Side-chain substitutions in a minibinder against a DUF211 protein

The target is a DUF211 domain-containing protein from Pseudomonadota.

Target sequence: MIKLTRLVLDVLKPHQPNSYAFATRLAEVKPGLVVNLMVVEMDEHTHTIQLEIVGSDIPLDEIEDAINELGGSLHSIDEVQVENTTDDSSVGDA

Starting binder sequence: MSREERIRRRAERKFERYVRDLLARHGSVEGASIELYRDKNGNWILSQRFETKDFTVSVKWKYPPRSR

Folding the sequences together gives this model.
Amino acid sequence: MIKLTRLVLDVLKPHQPNSYAFATRLAEVKPGLVVNLMVVEMDEHTHTIQLEIVGSDIPLDEIEDAINELGGSLHSIDEVQVENTTDDSSVGDA
Amino acid sequence: MSREERIRRRAERKFERYVRDLLARHGSVEGASIELYRDKNGNWILSQRFETKDFTVSVKWKYPPRSR
């Protein structure tokens, strides 16, 4: 299976929530995420930030949704890392 | 006081606040650290890292040496 394991995103963030709250809210999207937020530039109304998100199966759609809900705007995806892992075909237990 | 010391002092005040906020929201903090270092381009990088059972968050600020 091909899984997203690392993303680097370029995001415009409003002044609020602050960078800590922004990053924490993104980390809460899924257990096991590591969110690194770097403030690249600060204007009076917005911050330009770079987000690095690391995980075993990053839910890009949910991350983008959370960014938008927080008032951010995804400008670009600057880096993508994927891994091809041996599919451990799950045995259904339903 | 040096620029490095001012950056670190300001950051330590915010760091304590962030740890309290994280404890209030998640009930535990398994690790928290603050680091101040230079990157290879001469910028000061302030890195704050917080770990819980469920996730890790790092916030970094870049302070360039001066306009180039």

All structures and outcomes described here are computed predictions rather than measurements.

The first binder variant, Tyr18→Met + Lys60→Phe, has reduced predicted binding. In the starting design, Tyr18 on the binder's helix rests against target Tyr20, while Lys60 on its third strand pairs with the backbone of target Leu37 and Val39 and touches target Met38. The variant cannot be placed reliably on the target, and neither substitution can be singled out. The starting design remains the reference, the best design so far.

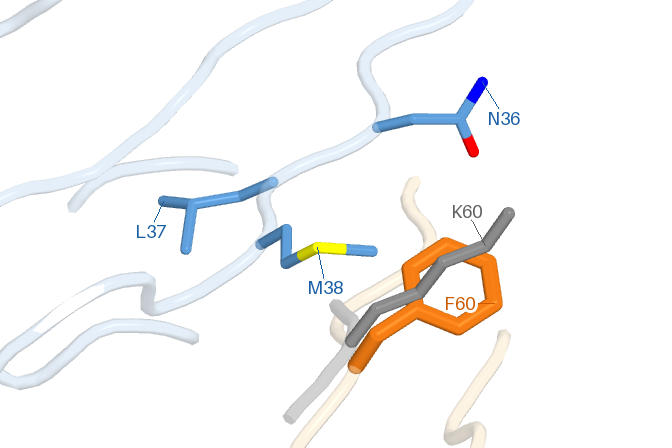
Lys60→Phe near target Asn36, Leu37 and Met38, with the old side chain gray, the new one orange and target residues blue. The close-ups each come from a single predicted structure, whose polar contacts are dashed; the text goes by what most predictions agree on, which may be fewer bonds.

With Ser58→Ile, predicted binding goes up sharply. This third-strand position keeps its backbone hydrogen bonds to target Val35 and Leu37 and still lies against target Asn36, although serine's hydrogen bond to that residue disappears. A larger, nonpolar side chain probably covers this surface well enough to outweigh the loss. This variant becomes the reference.

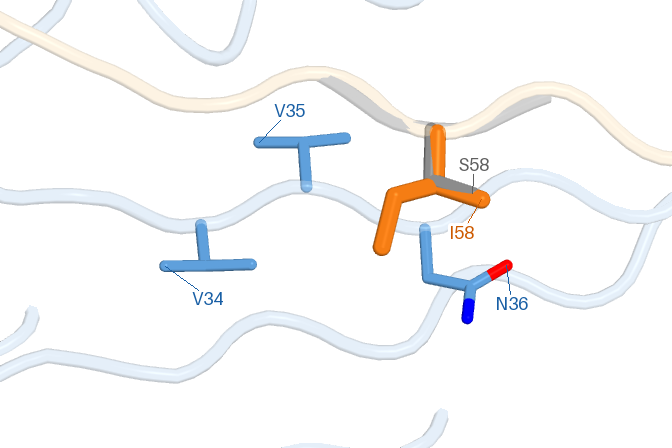
Ser58→Ile beside target Val34, Val35 and Asn36.

Compared with the new reference, Phe50→Glu + Thr56→Tyr is modelled as a far weaker binder. Phe50, on the binder's second strand, normally meets target Tyr20, and Thr56, on its third, pairs with the backbone of target Leu33 and Val35. No dependable complex emerges. Replacing an aromatic contact with a charge could be responsible, as could crowding the paired strands.

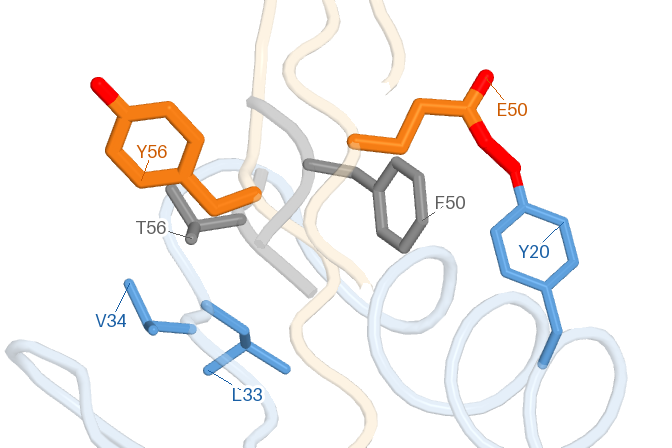
Phe50→Glu and Thr56→Tyr with target Tyr20, Leu33 and Val34.

Tyr18→Val is expected to weaken the complex. In the reference, binder Tyr18 both touches target Tyr20 and hydrogen-bonds to target Thr24. Valine keeps only the former contact, suggesting that tyrosine's reach and hydroxyl group are useful here.

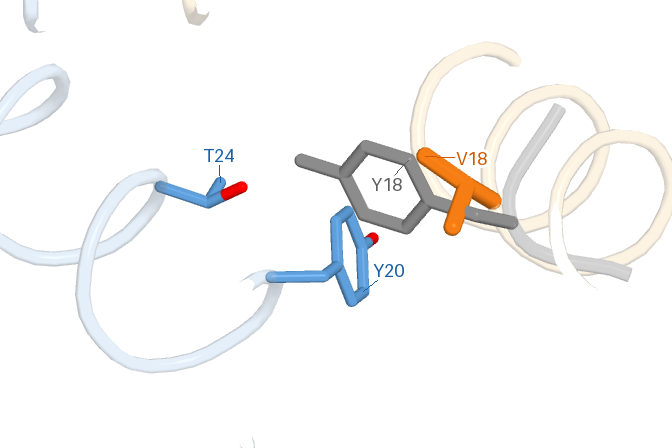
Tyr18→Val near target Tyr20 and Thr24.

Asp54→Thr + Ile58→Ser greatly weakens predicted binding. Binder Asp54 sits in a loop and forms a backbone hydrogen bond with target Gly32, but the variant's placement is too uncertain to trace its contacts. Undoing the favorable substitution at position 58 is a plausible cause, though threonine may contribute.

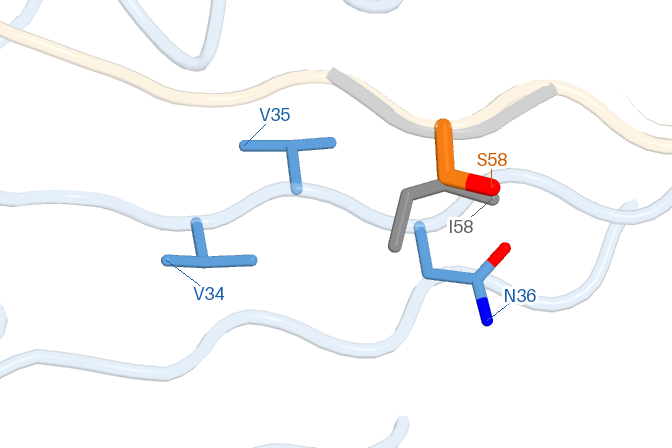
Ile58→Ser beside target Val34, Val35 and Asn36.

Taken on its own, Ile58→Trp appears roughly neutral for predicted binding. Tryptophan preserves the backbone pairing with target Val35 and Leu37 and the contact with target Asn36. The position therefore seems to reward nonpolar bulk without demanding a particular shape. The reference keeps Ile58.

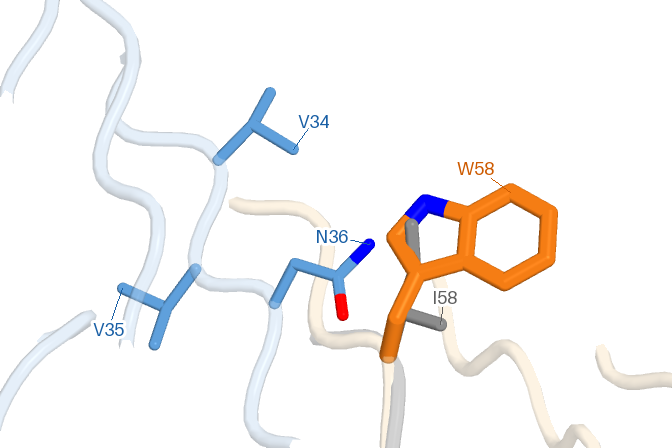
Ile58→Trp beside target Val34, Val35 and Asn36.

Predicted binding after Asp54→Ser is essentially unchanged. The loop's hydrogen bond to target Gly32 survives, and because it joins backbone atoms, it presumably has little need of the aspartate side chain. The reference keeps Asp54.

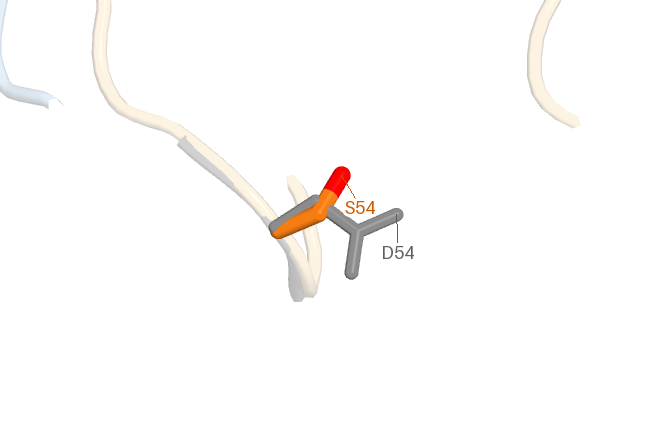
Asp54→Ser, with no target residue near enough to be drawn.

With Tyr18→Gln + Gln48→Thr, computed binding goes down. Both new residues still touch target Tyr20, but binder position 18 loses its hydrogen bond to target Thr24, and position 48, on the second strand, loses its own to target Tyr20. Either loss could explain the decline.

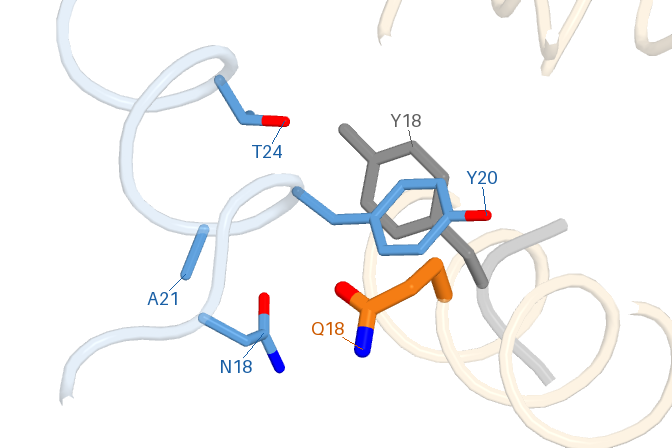
Tyr18→Gln among target Asn18, Tyr20, Ala21 and Thr24.

As a variant of the reference, Phe55→Tyr is predicted to be a weaker binder. Either ring, projecting from the third strand, lies against Thr24, Ala27 and Glu28 on the target helix. The added hydroxyl hydrogen-bonds to target Glu28, while binder His26 loses both its hydrogen bond and its packing with that residue. The new bond apparently displaces a more useful interaction.

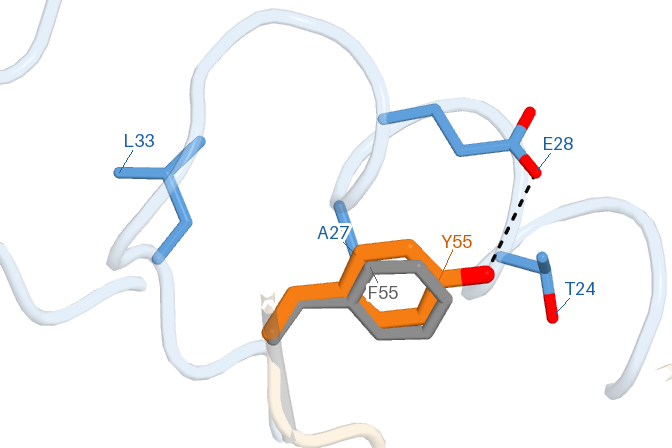
Phe55→Tyr with target Thr24, Ala27, Glu28 and Leu33.

Ala11→Gly + Trp61→Glu is expected to strengthen the complex. Position 11, in the binder's helix, has no steady target contact before or after. On the third strand, Trp61 lies against target Ser19, Tyr20 and Val39, whereas glutamate only grazes the last of these. The contacts do not explain the gain. Both substitutions enter the reference.

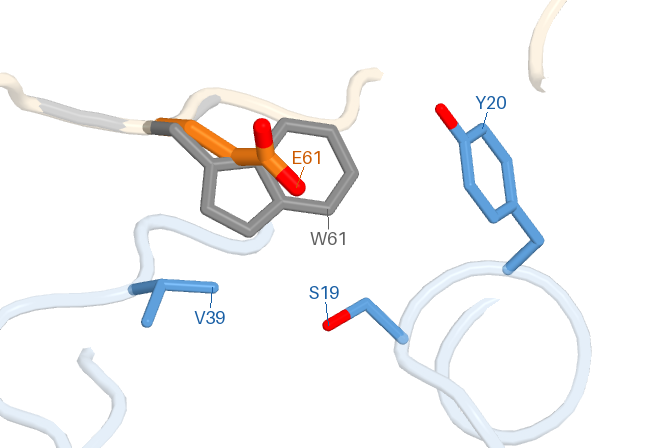
Trp61→Glu near target Ser19, Tyr20 and Val39.

Ile34→Leu + Trp44→Leu strengthens predicted binding. These positions, on the binder's first and second strands, make no lasting contact with the target in either form. Binder Leu22, however, now reaches target Tyr20, so the effect may be indirect, perhaps through a shift in how the binder's helix sits on its sheet. Both substitutions are carried forward.

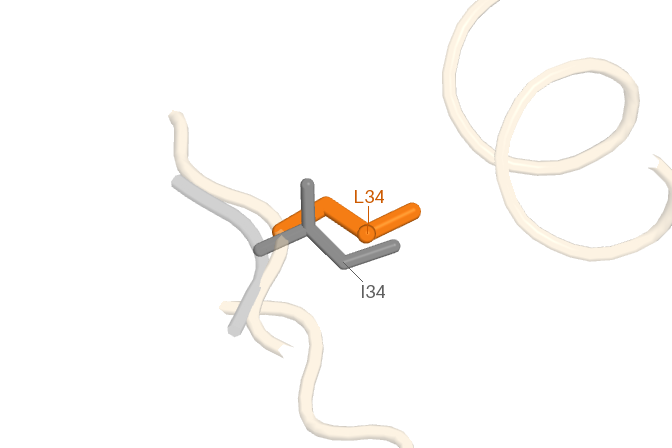
Ile34→Leu, with no target residue near enough to be drawn.

Taken together, Phe55→Val + Val57→Tyr appears to disfavor binding strongly in the prediction. In the reference, these third-strand residues face the target helix, Phe55 covering target Thr24, Ala27 and Glu28, and Val57 meeting target Ala23. The variant has no reliable bound arrangement. Shrinking one side chain may leave a gap, while enlarging the other may push the helix away.

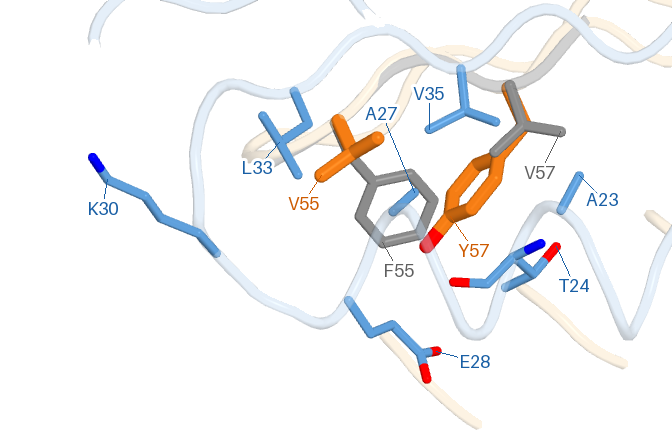
Phe55→Val and Val57→Tyr laid onto the reference pose, near target Ala23, Thr24, Ala27 and Glu28.

Predicted binding after Tyr18→Leu + Val59→Leu is greatly reduced. Binder Leu18 retains the packing and backbone hydrogen bond that Tyr18 now makes with target Tyr20. On the third strand, Leu59 keeps valine's contact with target Ser19 and adds target Tyr20. These contacts show no obvious defect, although losing the ring at 18 or adding bulk at 59 could spoil the fit.

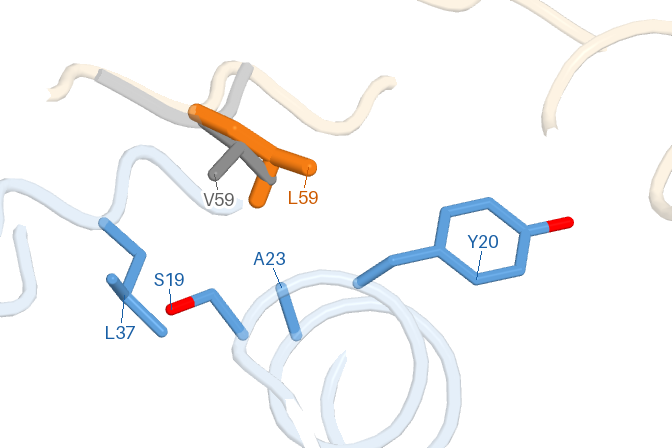
Val59→Leu among target Ser19, Tyr20, Ala23 and Leu37.

With Asp21→Tyr + Phe50→Trp, modelled binding falls steeply. Asp21, on the binder's helix, touches and hydrogen-bonds to target Tyr20, whereas its replacement merely brushes target Thr24. Binder Trp50 still meets target Tyr20, but other binder contacts with that residue change: Tyr18 loses its backbone hydrogen bond, Leu22 loses contact and Gln48 regains it. Disturbing this cluster probably costs more than the new contacts return.

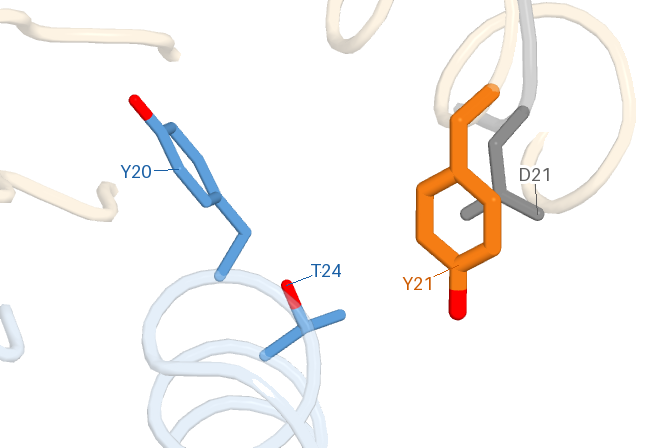
Asp21→Tyr near target Tyr20 and Thr24.

Relative to the reference, Tyr18→Met + Lys62→Ser is computed to be a weaker binder. Methionine touches target Tyr20 without the backbone hydrogen bond, and binder Asp21 and Leu22 give way there to Lys14 and Gln48. Position 62, on the third strand, only skims the target in either form. The rearrangement around target Tyr20 is the likelier cause, but the substitutions are not tested separately.

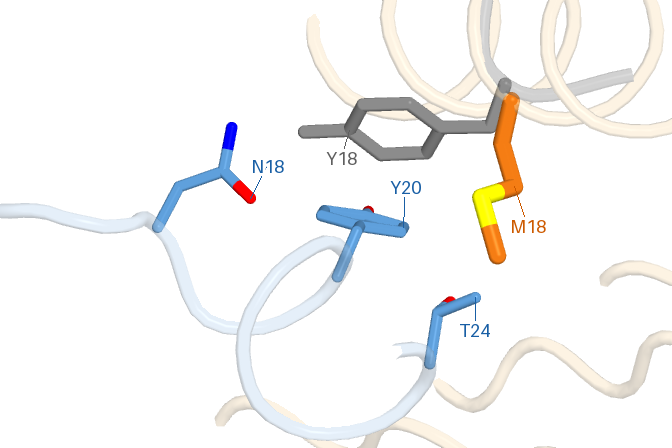
Tyr18→Met near target Asn18, Tyr20 and Thr24.

Val59→Tyr is expected to weaken the complex greatly. Tyrosine keeps the contact with target Ser19 and also reaches target Leu37. As in the variant containing Leu59, a larger residue touches more of the target yet fares worse, suggesting limited room between the target's helix and strand.

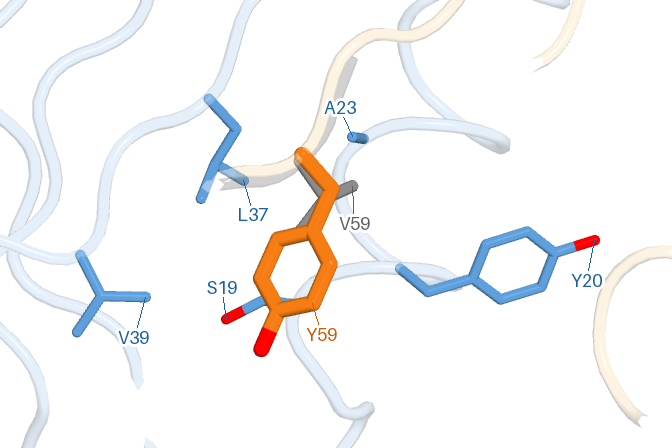
Val59→Tyr among target Ser19, Tyr20, Ala23, Leu37 and Val39.

The best design of the series carries Ala11→Gly + Ile34→Leu + Trp44→Leu + Ser58→Ile + Trp61→Glu. It is predicted to bind far better than the starting design, and its interface is modelled with confidence.

Final binder sequence: MSREERIRRRGERKFERYVRDLLARHGSVEGASLELYRDKNGNLILSQRFETKDFTVIVKEKYPPRSR

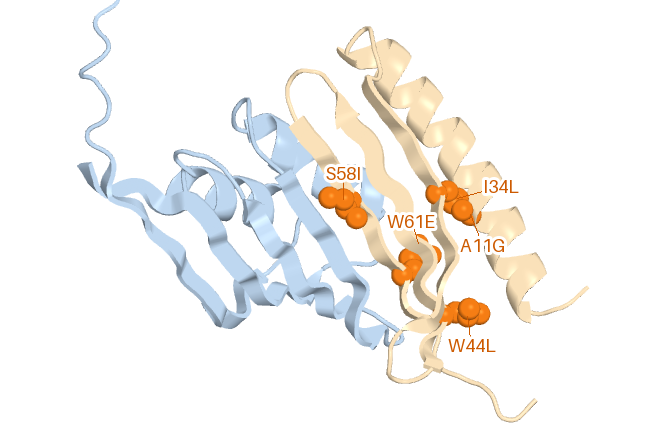
The final complex, with the target pale blue, the binder pale orange and side chains that differ from the start as orange spheres.

The predictions favor a binder that pairs its backbone with the target from Gly32 to Val39, using binder positions 54, 56, 58 and 60. Position 54 accepts aspartate or serine, while position 58 does much better with isoleucine or tryptophan than with serine. Facing the target helix, the preferred binder residues are phenylalanine at 55 and compact valines at 57 and 59. Binder Tyr18, Asp21, Leu22 and Phe50 surround target Tyr20 with packing and hydrogen bonds, and binder Arg25 and His26 engage target Glu28 through a salt bridge and a hydrogen bond, respectively.

The predictions argue against enlarging binder position 59, adding a hydroxyl to Phe55 or replacing Tyr18. Substitutions at binder positions 21, 48, 50, 56, 57, 60 and 62 also fare poorly, but only as members of pairs, so their individual requirements remain uncertain.